The surface that this binder covers is built mostly from short helices and the loops between them. Leucine, phenylalanine, proline and tyrosine side chains give it a nonpolar character, while aspartates, lysines and exposed backbone groups offer polar partners. It belongs to aminodeoxychorismate/anthranilate synthase component II from Saprospiraceae.

The target sequence is: MHQRVLIIDHQDSFTYNLVQLLEECGAQVRVIQDKLDQFEVCKDYTKILFSPGPGLPQDYTLMPLILKHFEHNKQILGVCLGHQAIGSYYGAELYNLKQVQHGQRTVIKVLDRDNQSLYQGLEQPFSGGLYHSWALTLDDSVKDLMITCLSNEGVIMGIKHKKYAVEGIQFHPESYNTPGGKKIIQNWLKI

The binder is a helical miniprotein of 65 residues, which starts as: QTYNLNDAQAERYVRLVIREILDNDGKFSADLAELLFELAKELFPDNKEAQKMLREGMKEFFRRQ

However plausible they seem, the structures and binding effects described here are computed, not measured.

At the outset, the binder lays its first two helices across the target, and its N-terminal loop reaches toward target Tyr89 and Tyr90. Each step makes one mutation in the parent sequence, meaning the best design so far, and is judged against that parent.

The first step, p.Leu43Val, shortens a side chain on binder helix 2 that rests against target Tyr89. The mutation is predicted to impair binding and is dropped. Val43 holds no lasting contact with the target, and binder Leu36 loses touch with target Leu36. New contacts from binder Tyr3 and Asn4 do not make up the difference. Valine probably lacks the reach for this site, and its β-branched shape is also less suited to a helix.

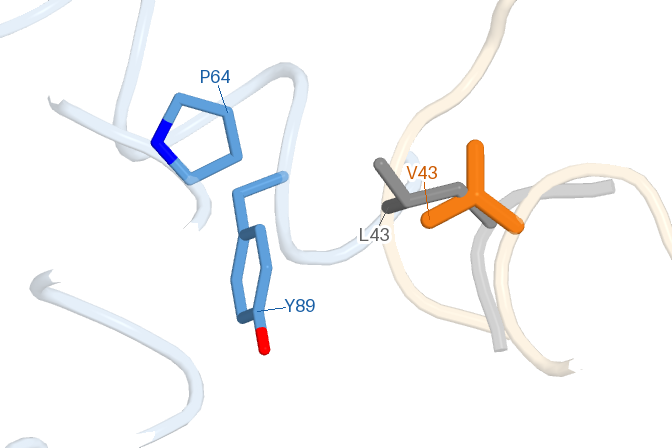
The p.Leu43Val site, with the old side chain in gray, the new one in orange, and target Pro64 and Tyr89 in blue. These views use one predicted model apiece and draw its polar contacts as dashes; only those that persist from model to model count as bonds in the text.

In p.Lys52Arg, one basic residue replaces another on helix 3, where the lysine has no regular partner on the target. Computed binding stays about level, so the parent is retained. The arginine finds no partner either, as might be expected away from the interface.

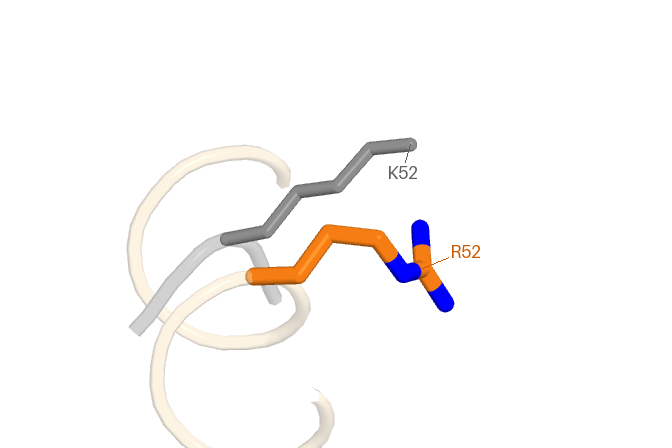
The p.Lys52Arg site, with no target residue near enough to draw.

Near the binder's C-terminus, p.Arg64Gln removes the charge of an arginine that does not engage the target. Predicted binding is essentially unchanged, and the mutation is set aside. Gln64 also stays clear of the target. At the other end of the chain, binder Gln1 comes to lie against target Tyr90, without evident benefit.

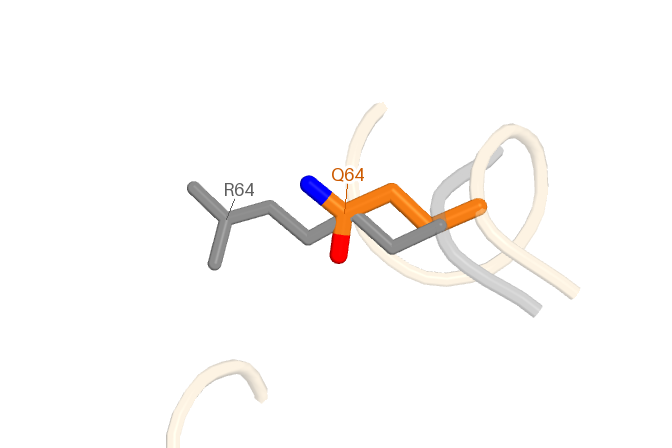
A close view of p.Arg64Gln, with no target residue within drawing range.

Binder Asn24, on helix 1, forms a hydrogen bond with target Asp37, and p.Asn24Gln lengthens it by a methylene group. The modelled interface neither improves nor deteriorates, and asparagine stays. Gln24 leans against Asp37 without the hydrogen bond, which suggests that this bond contributes little, perhaps because water can satisfy the same groups.

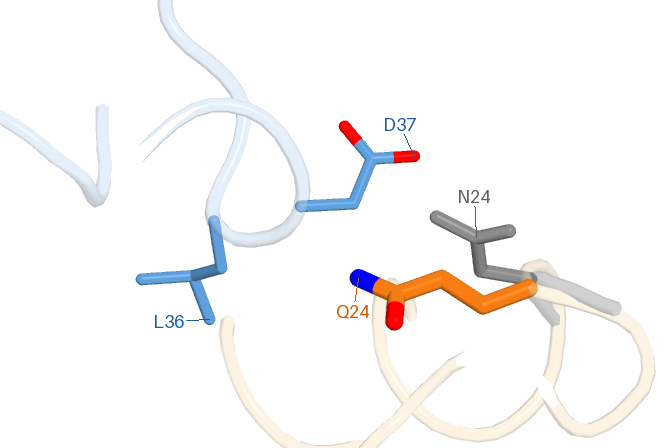
The p.Asn24Gln mutation beside target Leu36 and Asp37.

The mutation p.Ala30Gly strips the methyl group from a helix 2 residue that makes no persistent target contact. It is computed to be neutral and is not adopted. Gly30 is likewise out of contact. Glycine generally destabilizes helices, but any such cost does not show in this comparison.

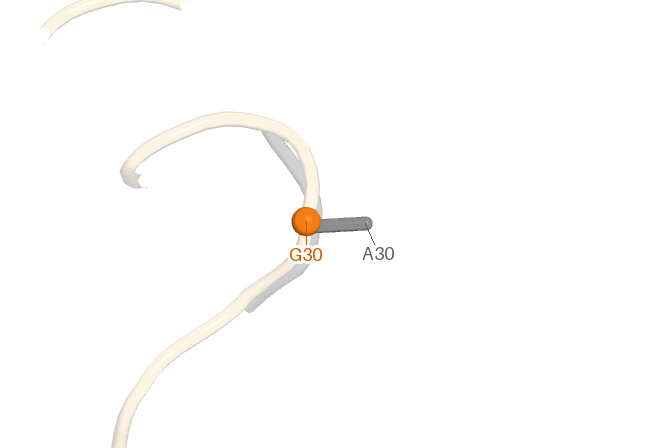
The p.Ala30Gly site, where the target is too distant to be drawn.

Returning to the asparagine that hydrogen-bonds to target Asp37, p.Asn24His exchanges its amide for an imidazole. The variant is about as good a predicted binder as the parent, which stands. His24 both bonds to Asp37 and packs against it, while binder Gln9 gains contact with target Gln58. With asparagine, glutamine and histidine faring alike, position 24 appears tolerant of different polar side chains.

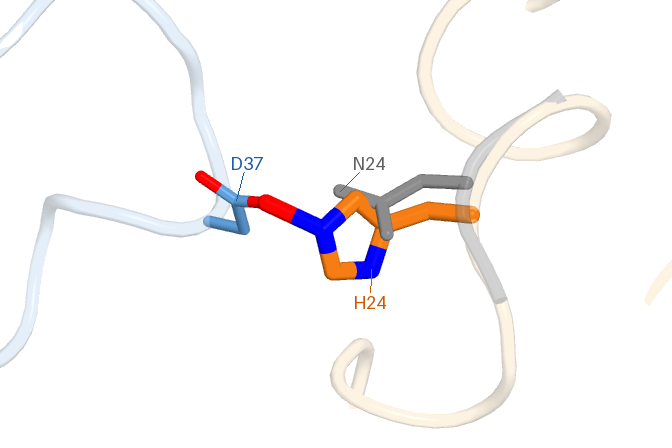
The p.Asn24His mutation next to target Asp37.

On helix 2, p.Glu38Ala removes a carboxylate from a residue that only grazes target Lys68. Computed binding hardly moves, and the glutamate is kept. Ala38 has the same marginal contact. Opposite charges can be neighbors without forming a productive pair, and that seems to be the case here.

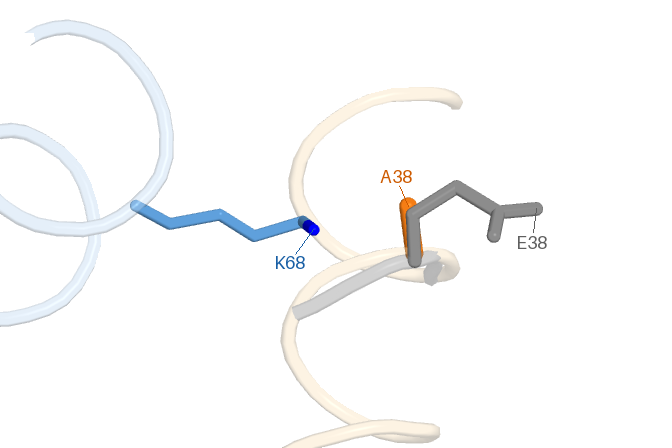
The p.Glu38Ala mutation with target Lys68.

In the N-terminal loop, p.Tyr3Glu puts an acid in place of a ring that lies against target Tyr89 and Tyr90. No clear change in binding is predicted, so the parent carries on. Glu3 merely brushes target Tyr89 and Gly91, but binder Thr2 now settles against Tyr89. The loop may be adaptable enough for one residue to compensate for its neighbor.

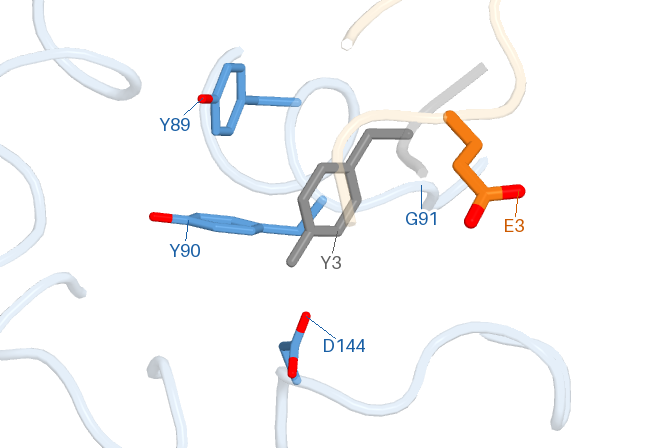
The p.Tyr3Glu mutation with target Tyr89, Tyr90, Gly91 and Asp144.

The adjacent mutation p.Thr2Gly deletes a side chain that has no stable target contact in the parent sequence. Computed binding goes up, and this variant becomes the parent. Gly2 makes a main-chain hydrogen bond with the backbone of target Tyr89. Binder Tyr3 gains packing against target Pro57, Gln58 and Pro64, although binder Tyr13 no longer packs against target Thr61. A likely explanation is that removing the β-branched threonine lets the loop lie more closely along the target.

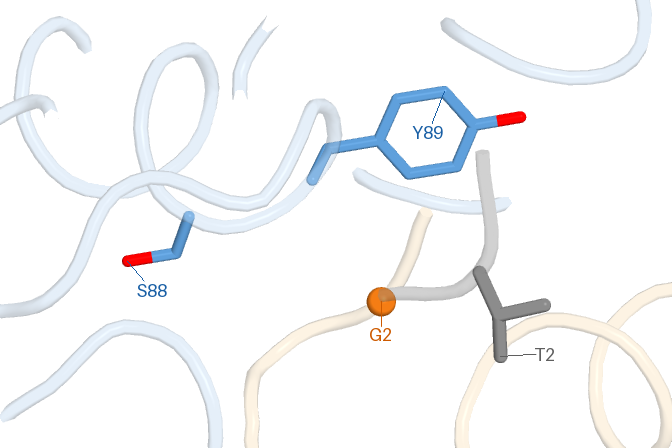
The p.Thr2Gly mutation near target Ser88 and Tyr89, with the old binder superposed on the new pose.

Toward the end of helix 1, p.Asp25Ala replaces an aspartate that has no settled contact with the target. The modelled interface improves greatly, and the mutation joins p.Thr2Gly in the parent sequence. Ala25 itself stays off the target, and the new contacts arise in the N-terminal loop. Binder Tyr3 and Asn4 form backbone-to-backbone hydrogen bonds with target Tyr89 and Ser88, respectively, and Asn4 also lies against target Gly91. Meanwhile, binder Tyr3, Tyr13 and Leu16 give up their respective contacts with target Pro57, Gln58 and Tyr60.

Local contacts do not explain this gain. Alanine may stabilize the helix, or the loss of a negative charge may ease the approach to a surface bearing acidic residues, but both ideas are conjecture.

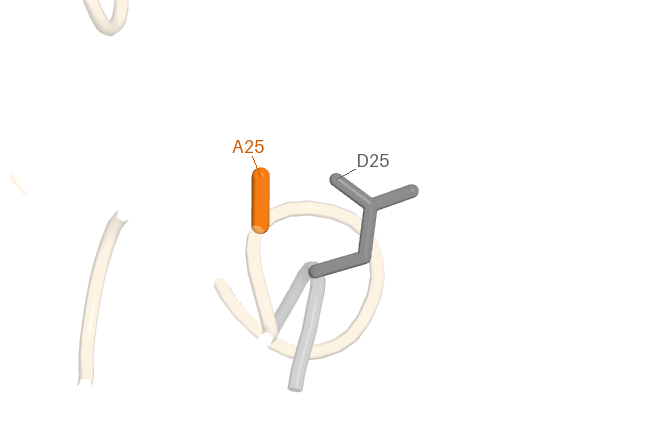
The p.Asp25Ala site, with no target residue close enough to appear.

In the new parent, Gly2 only skims the target stretch from Ser88 to Gly91, and p.Gly2Leu gives it a sizable nonpolar side chain. The mutation is computed to be neither favorable nor unfavorable, so glycine remains. Leu2 packs against target Lys68 and Tyr89, and binder Glu42 gains a salt bridge to Lys68. Since leucine serves about as well here, the earlier gain may owe more to losing threonine than to any special flexibility of glycine.

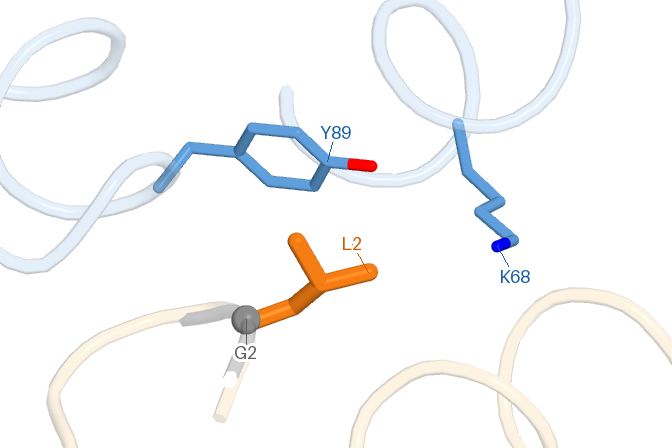
The p.Gly2Leu mutation with target Lys68 and Tyr89.

Binder Leu16 sits on helix 1 against target Asp59, and p.Leu16Tyr makes it aromatic. Predicted binding is much the same, and the parent is unchanged. Tyr16 makes only glancing contact with target Gln58, Asp59 and Thr61. A leucine resting on a charged residue probably contributes little, so loosening that contact would cost little.

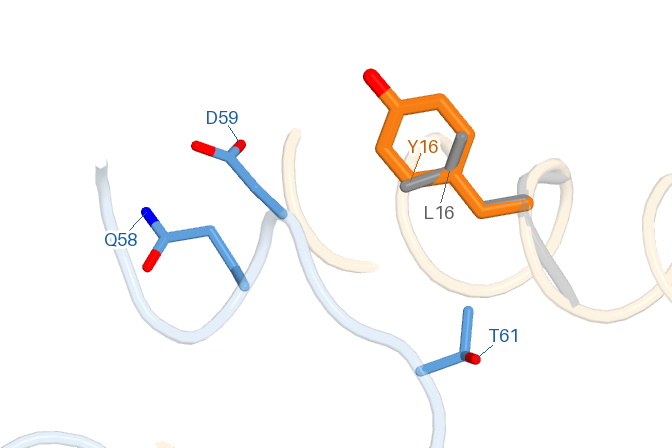
The p.Leu16Tyr mutation alongside target Gln58, Asp59 and Thr61.

At the end of helix 1, p.Lys27Arg alters a lysine that packs against target Asp37 and forms a salt bridge with it. Computed binding holds steady, and lysine is retained. Arg27 reproduces both interactions, so either cation seems to suit the site. Because both residues are positive, this step does not show how much the charge itself matters.

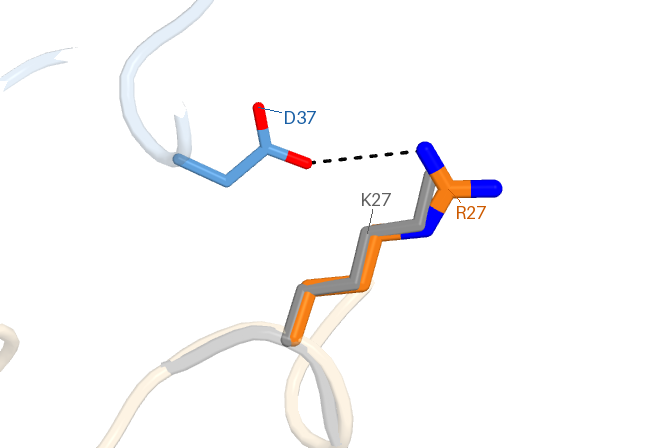
The p.Lys27Arg mutation facing target Asp37.

With p.Leu43Trp, an indole replaces the helix 2 leucine, which in the current parent nestles among target Pro64, Leu65, Lys68 and Tyr89. The result is a far poorer predicted binder and is discarded. Trp43 still touches Pro64, Leu65 and Tyr89 but loses Lys68, and the backbone hydrogen bond between binder Tyr3 and target Tyr89 disappears. The large ring plausibly crowds the site and disturbs the neighboring loop. Together with the valine result in the earlier parent, this points to a site that selects for size and shape as well as hydrophobicity.

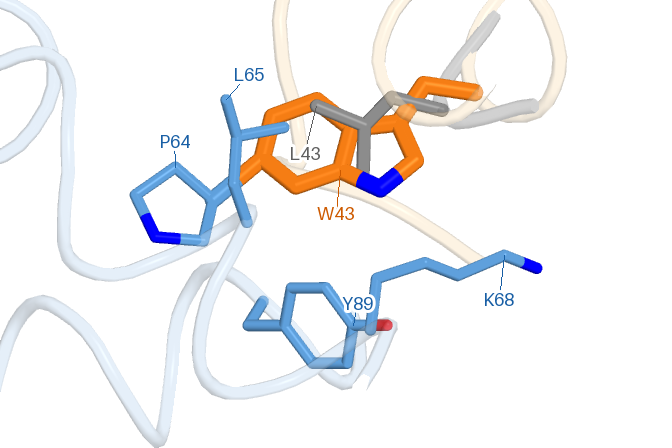
The p.Leu43Trp mutation among target Pro64, Leu65, Lys68 and Tyr89.

Two turns back along the same helix, p.Leu36Lys introduces a charge where binder Leu36 meets target Leu36 and Phe39. Computed binding goes down sharply, and the leucine stays. The variant cannot be placed reliably on the target, so no contacts can be assigned to the lysine. Presumably its ammonium group would have to shed water to enter this nonpolar patch, with little to repay the cost.

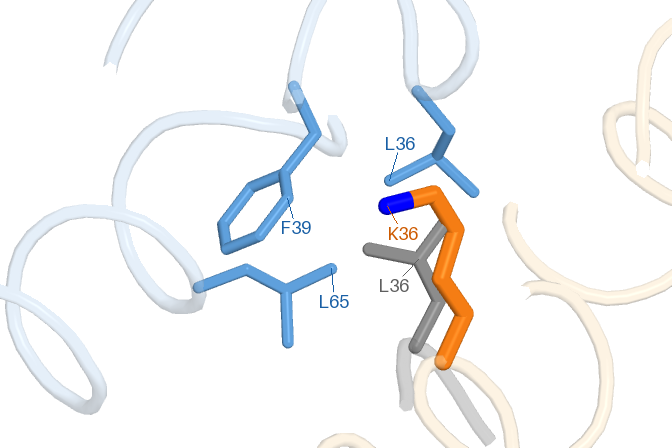
The binder mutation p.Leu36Lys with target Leu36, Phe39 and Leu65.

The mutation p.Glu20Ile makes a helix 1 position nonpolar. The parent's glutamate lies against target Lys35 and Leu36, and it hydrogen-bonds to target Thr61 and to the backbone of that same Leu36. The change is computed to be unfavorable and is not carried forward. Ile20 keeps only the packing against target Leu36. Binder Arg12 also loses its salt bridge to target Asp59, and binder Leu16 shifts from Asp59 to Thr61. The glutamate's hydrogen bonds probably hold helix 1 in register, which a hydrocarbon side chain cannot do in the same way.

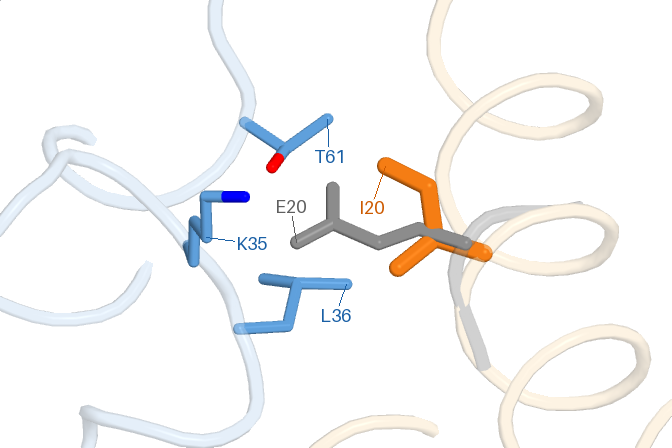
The p.Glu20Ile mutation with target Lys35, Leu36 and Thr61.

Early in helix 1, p.Gln9Thr shortens a residue that has only a faint contact with target Gln58. The modelled interface is of about the same quality, and the parent is kept. Thr9 rests more fully against Gln58, but this contact between polar side chains apparently adds little.

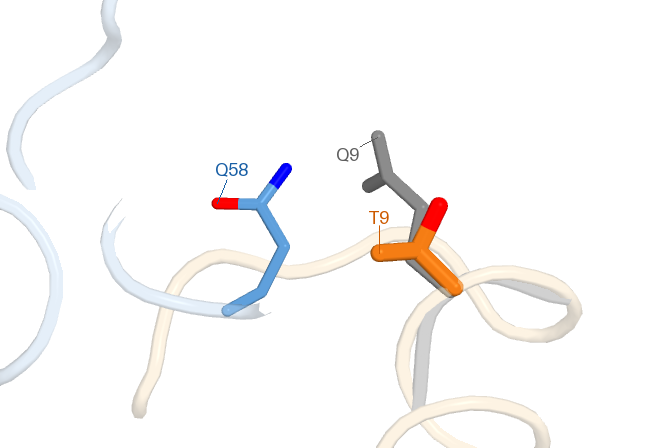
The p.Gln9Thr mutation beside target Gln58.

The best design overall is p.Thr2Gly/p.Asp25Ala, a far better predicted binder than the starting design, with a confidently modelled interface. Its sequence is: QGYNLNDAQAERYVRLVIREILDNAGKFSADLAELLFELAKELFPDNKEAQKMLREGMKEFFRRQ

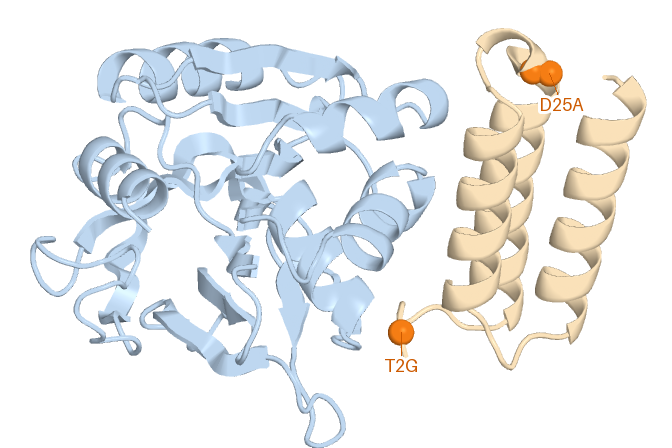
The whole final complex, with the target in pale blue, the binder in pale orange, and the p.Thr2Gly/p.Asp25Ala changes as orange spheres.

The predictions favor a binder that presents a row of leucines along helix 2. Binder Leu32, Leu35, Leu36, Leu39 and Leu43 together cover a strip running from target Leu36 and Phe39 through Pro64 and Leu65 to Tyr89. Of these positions, only 36 and 43 are varied. Position 36 appears to need a nonpolar side chain, and position 43 prefers leucine to both a smaller and a larger alternative.

On helix 1, the models favor a hydrogen-bond acceptor at position 20, where glutamate engages target Thr61 and the backbone of target Leu36. Binder Tyr13, Val17, Ile21 and the loop residue Phe28 supply the surrounding packing, while binder Arg12 and Lys27 pair with target Asp59 and Asp37, although the individual worth of these contacts is untested. Alanine is much preferred to aspartate at binder position 25, even without touching the target. The predictions also favor an N-terminal loop whose backbone pairs with target Ser88 and Tyr89, with glycine or leucine at position 2.

The substitutions tried at binder positions 3, 9, 16, 24, 27, 30, 38, 52 and 64 make little computed difference. What the predictions advise against is threonine at position 2, aspartate at 25, a lysine in the nonpolar contact at 36, valine or tryptophan at 43, and trading the hydrogen bonds of Glu20 for hydrophobic packing alone.